# Nanobody mutations against a bacterial nuclease-like domain

A tryptophan near the end of the target chain sits among leucine and valine side chains, offering a greasy foothold in a site that also holds several acidic residues. The target is a bacterial Phage-Barnase-EndoU-ColicinE5/D-RelE like nuclease 3 domain-containing protein, possibly just one domain of it, and the binder is a nanobody. All structures and binding effects here come from prediction rather than experiment.

Target sequence: MAGYYDEILGIVEYPNHVIKGYEGALIALGKAEKERFIAVVYKEINGDDGFIITAYFTSKVKLEREVILWQRQE

Starting nanobody: QVQLVESGGGPVEAGGSLRLSCAASGRTGNIAGMAWFRQAPGKEREFLSVLLFITGLTSIADSVKGRFTMSRDPAKITVYLQMNGLKPEDTAVYYCAAKNRLALFGASLESRYDDWGQGTQVTVSS

Here is the predicted structure of the unmutated complex.
């Protein structure tokens, strides 16, 4: 059964936002129910490769306080 | 909908150089990366290079590494392919492509790209 793994990959490929993380990491944010995000922490190795470090639900992200590197346009 | 227009192709002698340009217009705010591909007669379309807009990281295919370089104009949504040491085997139609999805996995795959240019012909004579 496709579960959280498919959702995490989908968020990395088309997030609502990407913000700057610590130590060169990027955080892809996907909107979740109840005003939360799914945050996927990842790194790019080159133009064709990267890896996911971790993923978690959070309600503590304030976008106005973040360095937004990319965001979906509707 | 992003419109992509390639330019800079044409005939060139072996050993010569060309610089291809691809200008993006339309709703370019969602572009997460741009790439160059080529298709020689009778062959499948081949990935050459990608540039990711978030980090500026690039990747380039082994077949052209050391001869081709991809770059971007930071002031506008335009990417370039500098091609040096051209060989007859480089004869192909060169395509620019853009994606609005992050290319963390599989940026060399054609299916990752949402918008494509019409292509520009490069013909390398021996």
């Amino acid at each position: 059964m496709a579960g959280y793994y498919d959702e995490i990959l989908g968020i990395v490929e088309y997030p609502n936002h990407v913000i700057k993380g610590y130590e060169g990491a990027l955080i892809a944010l996907g909107k979740a129910e109840k005003e939360r995000f799914i945050a996927v922490v990842y790194k790019e190795i080159n133009g064709d490769d990267g890896f996911i470090i971790t993923a978690y639900f959070t309600s503590k992200v304030k976008l106005e306080r973040e360095v937004i590197l990319w965001q979906r346009q509707e | 909908q992003v419109q992509l227009v390639e330019s800079g192709g044409g005939p060139v002698e072996a050993g010569g150089s060309l610089r291809l340009s691809c200008a993006a217009s339309g709703r370019t705010g969602n572009i997460a990366g741009m790439a160059w591909f080529r298709q020689a007669p009778g062959k499948e379309r081949e990935f050459l290079s990608v540039l990711l807009f978030i980090t500026g990281l690039t990747s380039i295919a082994d077949s052209v590494k050391g001869r081709f370089t991809m770059s971007r104009d930071p002031a506008k949504i335009t990417v370039y392919l500098q091609m040096n040491g051209l060989k007859p085997e480089d004869t192909a139609v060169y395509y620019c492509a853009a994606k609005n999805r992050l290319a963390l996995f599989g940026a060399s795959l054609e299916s990752r790209y949402d918008d494509w240019g019409q292509g520009t012909q490069v013909t390398v004579s021996s």

Numbering runs sequentially along each chain, without an antibody scheme. That tryptophan is the target's Trp70, and the nanobody's Ile54, in CDR2, rests against it. The rest of CDR2 lies along target residues 44 to 47, CDR3 reaches from the target's Val12 and Glu13 to Asp48 and Gly50, and CDR1 meets the target's Gln73. Each round mutates the parent, meaning the best design so far.

## Round 1: Ala103→Phe

Predicted binding is essentially unchanged, and the parent stays. Ala103 in CDR3 has no consistent partner, whereas the phenylalanine reaches target Val12, Tyr42 and Asp48 through Gly50. However, the binder's Leu104 loses target Val12 and Thr58 loses its backbone hydrogen bond to target Gly47, so gains and losses may cancel.

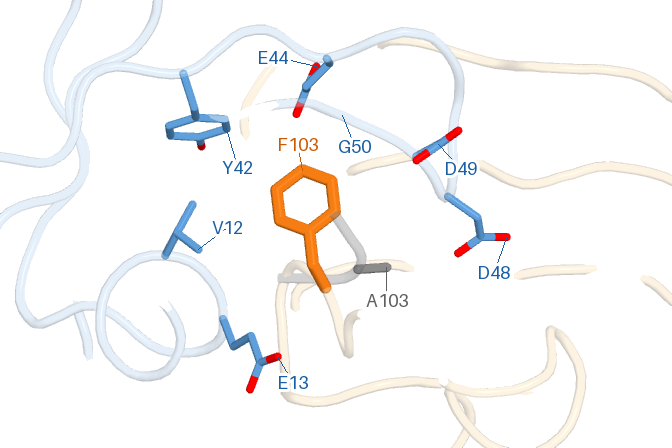
Ala103→Phe near target Val12, Tyr42 and Gly50, with the old side chain gray, the new one orange and target residues blue. Here and below, any dashes link polar atoms that lie close in one sampled model; only those that persist from model to model count as bonds in the text.

## Round 2: Leu104→Asp

The modelled interaction gets weaker, and the mutation is dropped. Leucine leans on target Val12 and Tyr42, while aspartate yields no reliable pose. A negative charge is probably unwelcome so near the target's Glu44 and Asp49.

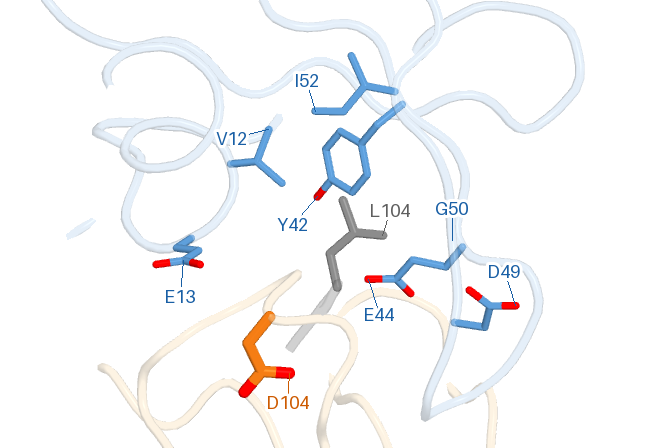
Leu104→Asp with target Val12, Tyr42, Glu44 and Asp49.

## Round 3: Leu104→Pro

Predicted affinity rises, making this the new parent. Proline trades leucine's contacts for target Glu44 and Asp49, and the binder's Ala103 settles against target Val12 and Glu13. Proline's ring restricts the backbone and may hold CDR3 in a shape that suits both patches.

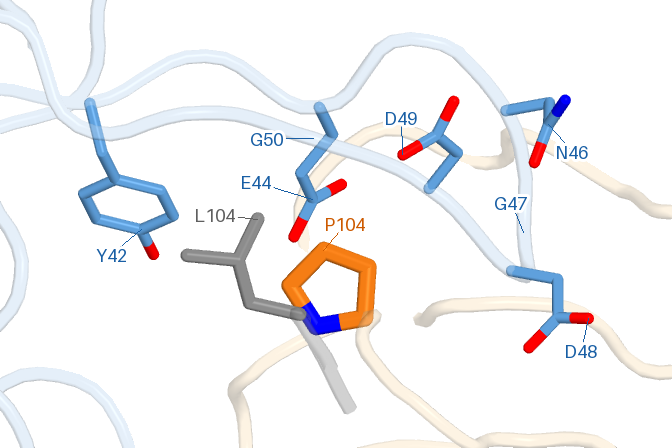
Leu104→Pro beside target Glu44 and Asp49.

## Round 4: Asn100→Arg

This design scores above its parent, and Arg100 is kept. Both old and new residues only graze target Glu13 and Tyr14. Elsewhere, the binder's Arg101 gains target Tyr14 and Phe105 gains target Ile52, though hydrogen bonds to target Asp48 and a salt bridge to Glu13 disappear. Added positive charge may suit this acidic site, but the contacts give no clear explanation.

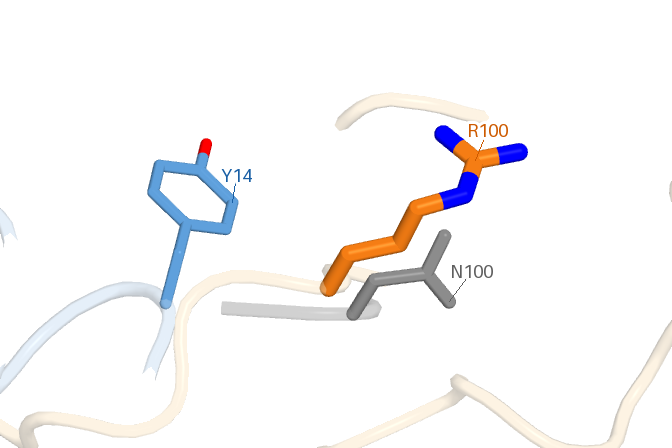
Asn100→Arg near target Tyr14.

## Round 5: Pro104→Ser

Predicted binding is reduced, so proline stays. Serine keeps contact with target Asp48 and Asp49 and adds hydrogen bonds to Glu44 and the backbone of Asp49 and Gly50. Meanwhile, the binder's Thr55 loses its own bond to target Glu44, and Ile54 leaves target Leu26. The new bonds apparently fail to repay a looser loop and a disturbed CDR2.

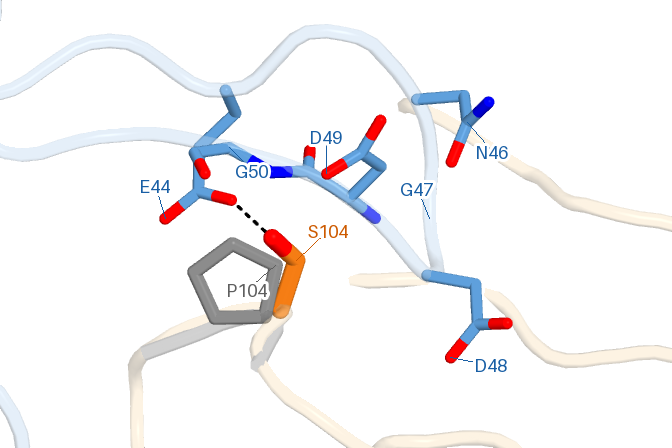
Pro104→Ser among target Glu44, Asp49 and Gly50.

## Round 6: Leu102→Gly

Predicted affinity falls sharply, and the parent stands. Leu102 in CDR3 touches target Pro15 and Trp70 while forming a backbone hydrogen bond with Glu13. Glycine gives no dependable pose, plausibly because it removes the nonpolar side chain and frees the backbone.

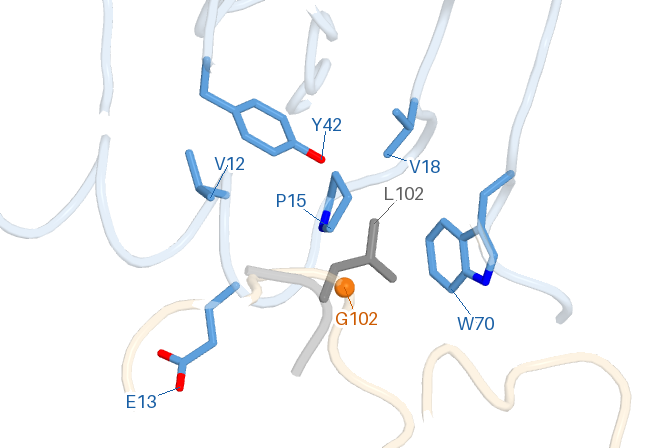
Leu102→Gly with target Glu13, Pro15 and Trp70.

## Round 7: Ala103→Ile

The variant scores far below the parent and is discarded. Alanine sits against target Val12, but with isoleucine the complex cannot be placed reliably. Size alone is an unlikely cause, since phenylalanine is tolerated in round 1. Branching next to the backbone may be the difficulty.

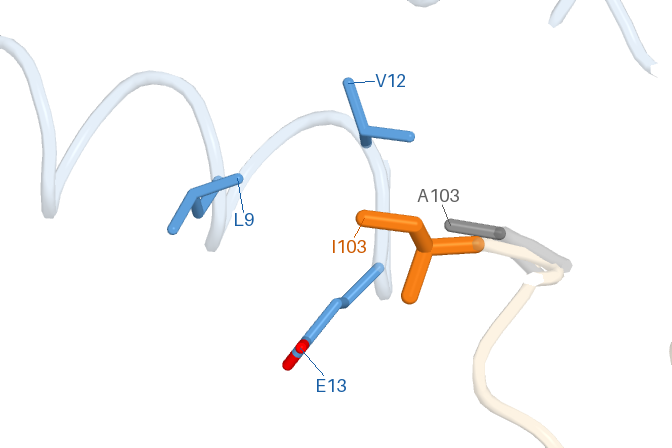
Ala103→Ile near target Val12 and Glu13.

## Round 8: Ile54→Arg/Leu102→Met

The modelled interaction gets much weaker, with no credible pose, and neither mutation is kept. In the parent, Ile54 nestles among target Val18, Leu26, Leu69 and Trp70, and Leu102 also touches Trp70. A charge in that oily patch is the likelier culprit, but the pair cannot be separated.

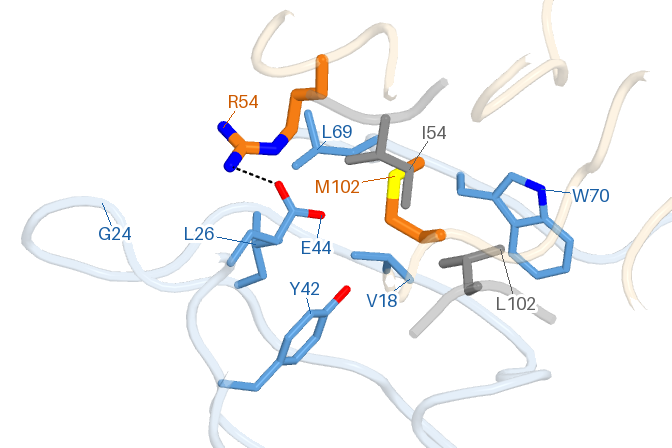
Ile54→Arg/Leu102→Met around target Val18, Leu26, Leu69 and Trp70.

## Round 9: Leu102→Val

Predicted binding is improved, and valine joins the parent. It preserves leucine's contacts with target Pro15 and Trp70 and the backbone bond to Glu13, while the binder's Ala103 gains a backbone bond to target Val12. A shorter side chain that favors an extended backbone may let the chains pair more closely.

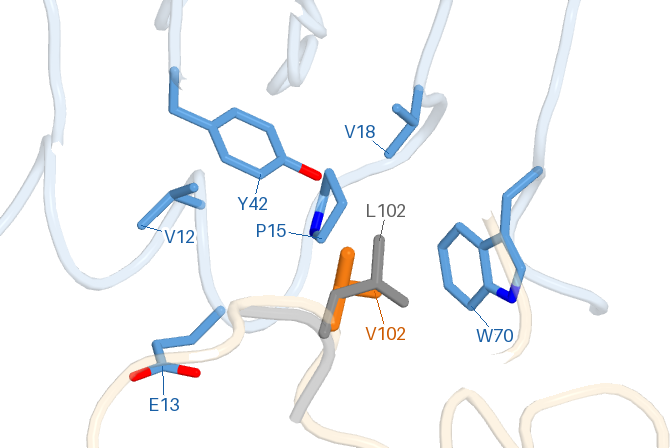
Leu102→Val beside target Val12, Glu13, Pro15 and Trp70.

## Round 10: Phe105→His

Predicted affinity falls, so phenylalanine remains. Phe105 in CDR3 covers target Val12, Gly50, Phe51 and Ile52, whereas histidine merely brushes Asp48 and Asp49. The smaller, more polar ring seems a poor match for that nonpolar surface.

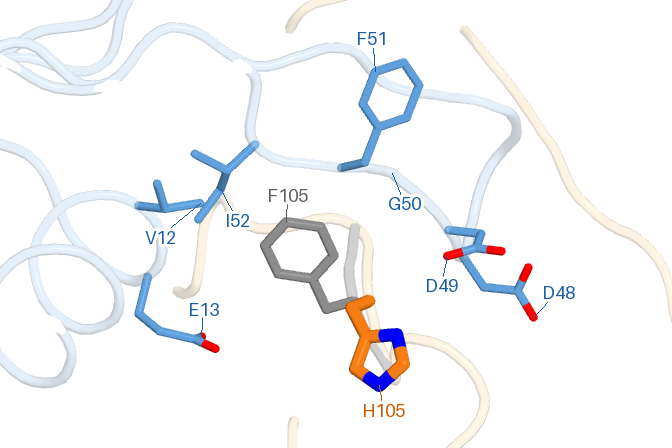
Phe105→His near target Val12 and Asp48 through Ile52.

## Round 11: Pro104→Ile/Gly106→Arg

This pair scores far below the parent and is dropped. Position 104 leaves target Tyr42, Glu44, Asp48 and Asp49 for Glu13, and position 106 moves from the edge of target Asp48 to Leu9. The loop appears displaced, and either mutation could be responsible.

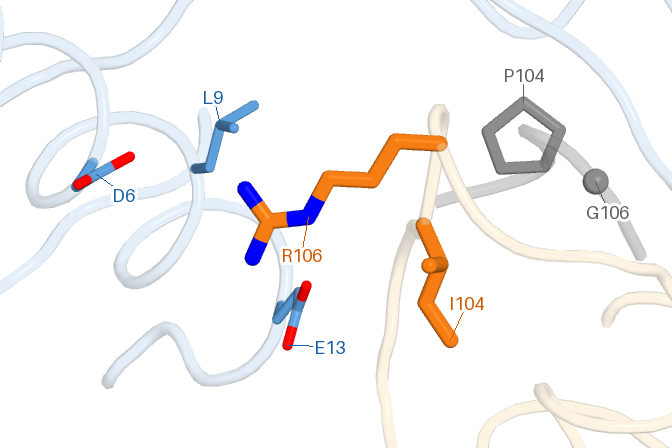
Pro104→Ile/Gly106→Arg near target Asp6, Leu9 and Glu13, with the old binder laid onto the new pose.

## Round 12: Asn30→Leu/Ala107→Tyr

Predicted binding is greatly reduced, and the parent holds. Asn30 in CDR1 hydrogen bonds to the backbone of target Gln73, and Ala107 in CDR3 lies against target Asp48. The variant has no trustworthy pose. Leucine's side chain cannot make that bond and tyrosine may be too bulky, but their shares are unknown.

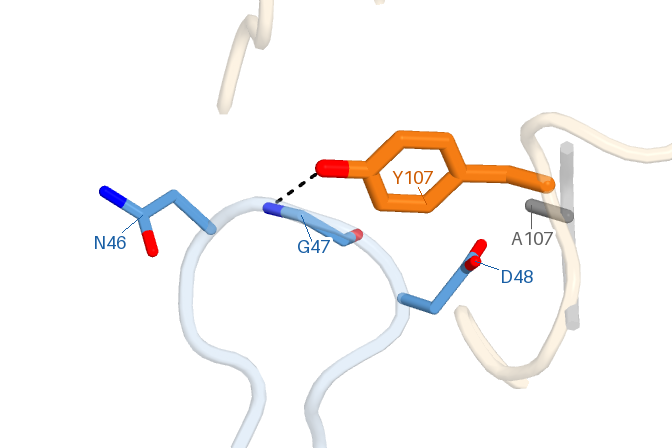
Ala107→Tyr beside target Asn46, Gly47 and Asp48.

## Round 13: Val50→Ser/Phe105→Gln

The modelled interaction becomes far weaker, and both mutations are abandoned. Val50 in CDR2 normally touches target Gly47, while Phe105 covers the patch around target Ile52. No convincing pose remains, perhaps because two nonpolar contacts turn polar at once.

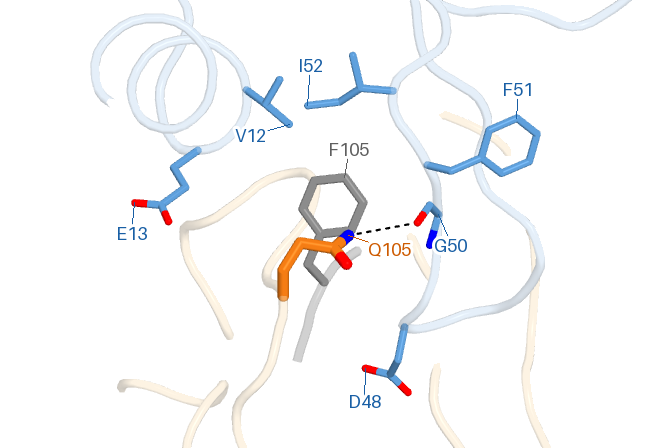
Phe105→Gln with target Val12, Gly50, Phe51 and Ile52.

## Round 14: Asn30→Leu

On its own, this mutation scores below the parent and is not kept. The hydrogen bond to target Gln73 goes, and leucine only skims Trp70 and Gln73. The drop is smaller than in round 12, suggesting that Tyr107 adds harm there.

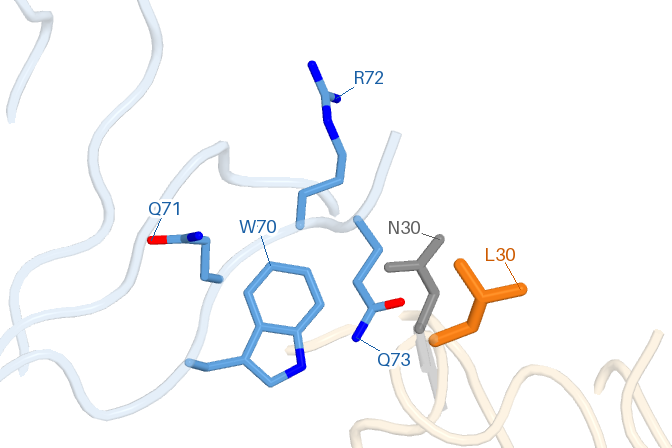
Asn30→Leu near target Trp70 and Gln73.

## Round 15: Val102→Pro/Ala107→Ser

Predicted affinity falls, leaving the parent in place. Proline keeps target Pro15 and Trp70 and adds Val18, but it lacks an amide hydrogen, and the backbone bond to Glu13 vanishes. Ser107 gains bonds to target Gly47 and Asp48, while the binder's Ser59 loses its bonds to that loop. Either loss could matter.

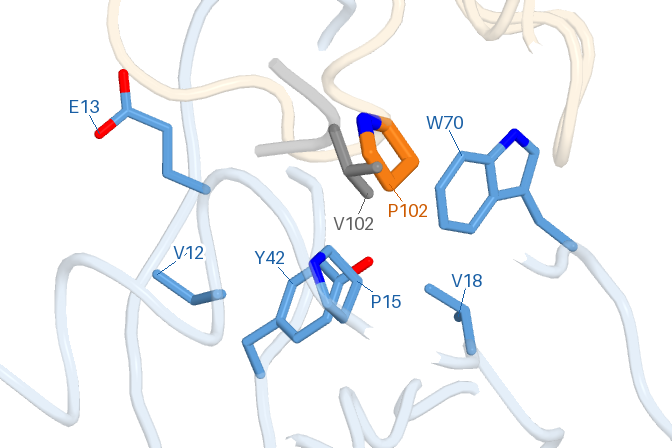
Val102→Pro with target Glu13, Pro15, Val18 and Trp70.

## Round 16: Phe53→Leu/Ala103→Phe

The modelled interaction gets stronger, and both mutations enter the parent. Position 53 in CDR2 has no lasting target contact before or after. Phe103 retains alanine's partners, target Val12 and Glu13, adds Tyr42, and takes over Gly50, Phe51 and Ile52 from the binder's Phe105. The contrast with round 1 may reflect the remodelled CDR3, though Leu53 could also contribute indirectly.

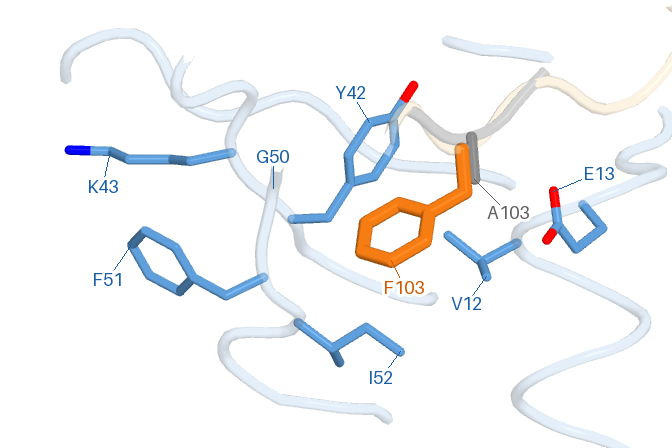
Ala103→Phe among target Val12, Tyr42, Phe51 and Ile52.

## Round 17: Thr58→Ser

Predicted binding is about the same, so threonine stays. Both residues make the same CDR2 backbone hydrogen bond with target Gly47, which presumably has little need of threonine's methyl group.

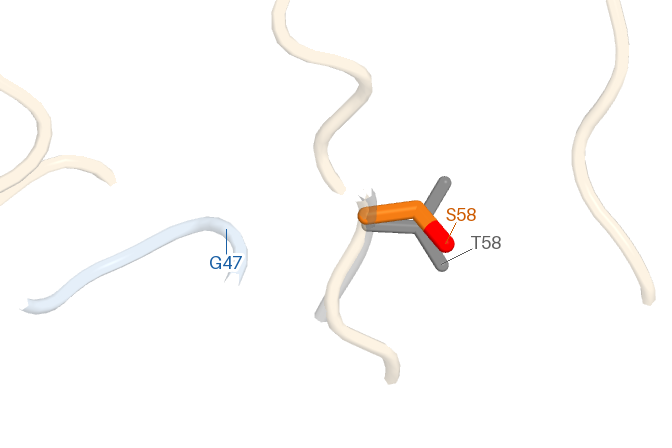
Thr58→Ser beside target Gly47.

## Round 18: Phe103→Ala/Pro104→Leu

Predicted affinity drops steeply, and the parent is retained. Of the ring's many partners, alanine keeps only target Glu13. Leucine touches target Tyr42, Glu44, Asp49 and Gly50, while the binder's Ser59 loses bonds to target Asn46 and Asp48. Losing both the aromatic contact and proline's stiffness plausibly explains the result.

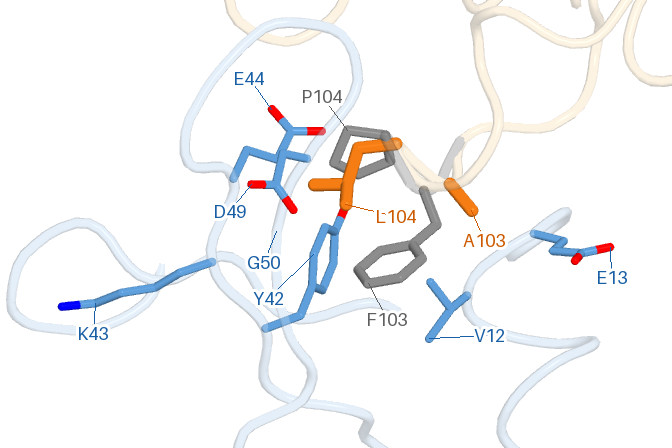
Phe103→Ala/Pro104→Leu near target Val12, Tyr42, Glu44 and Asp49.

## Round 19: Val102→Trp/Ala107→Tyr

The design scores far below its parent and is set aside. Compact residues against target Pro15, Trp70 and Asp48 give way to large rings, and no reliable pose emerges. Crowding is plausible, but Tyr107 also appears in round 12, so tryptophan cannot be singled out.

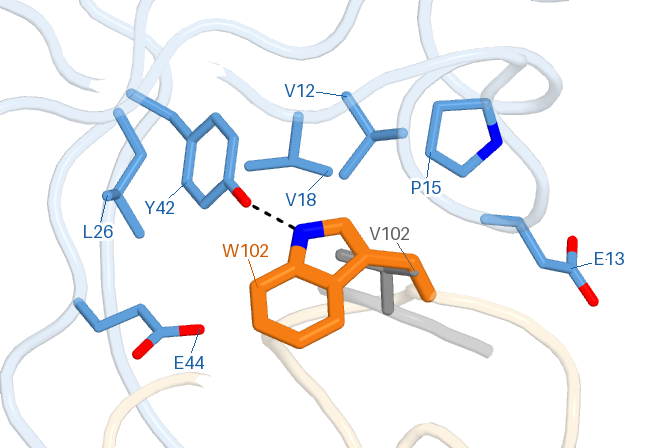
Val102→Trp with target Glu13, Pro15 and Val18.

## What this target wants from a binder

The best design comes from round 16 and carries Phe53→Leu/Asn100→Arg/Leu102→Val/Ala103→Phe/Leu104→Pro. It scores far above the starting nanobody, and its interface is predicted with confidence.

Final nanobody: QVQLVESGGGPVEAGGSLRLSCAASGRTGNIAGMAWFRQAPGKEREFLSVLLLITGLTSIADSVKGRFTMSRDPAKITVYLQMNGLKPEDTAVYYCAAKRRVFPFGASLESRYDDWGQGTQVTVSS

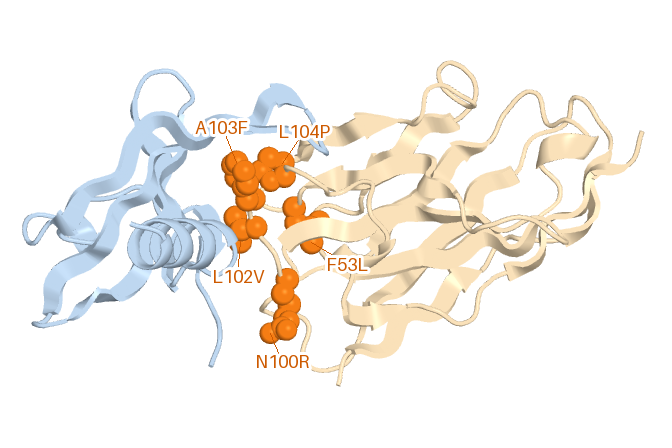
The final complex, with the target pale blue, the binder pale orange and side chains that differ from the start as orange spheres.

The predictions favor a CDR3 built around three neighbors. Position 102 suits a compact nonpolar residue, best as valine, that touches target Pro15 and Trp70 while bonding to Glu13 through its backbone. In this loop, phenylalanine at 103 covers target Val12, Tyr42 and Gly50 through Ile52. Proline is preferred at 104, beside target Glu44, Asp48 and Asp49. Arginine is also favored at 100, though the binder's final salt bridges to target Glu13 come from Arg101 and Arg112.

Outside CDR3, the models keep nonpolar Ile54 against target Val18, Leu69 and Trp70, hydrogen bonds from Thr55, Thr58 and Ser59 to the target's Glu44 to Asp48 stretch, and Asn30's bond to target Gln73.

The predictions disfavor glycine at 102, isoleucine at 103, aspartate or serine at 104, histidine at 105 and leucine at 30. Charge at 54 and large rings at 102 or 107 also look risky, although that evidence comes only from paired mutations.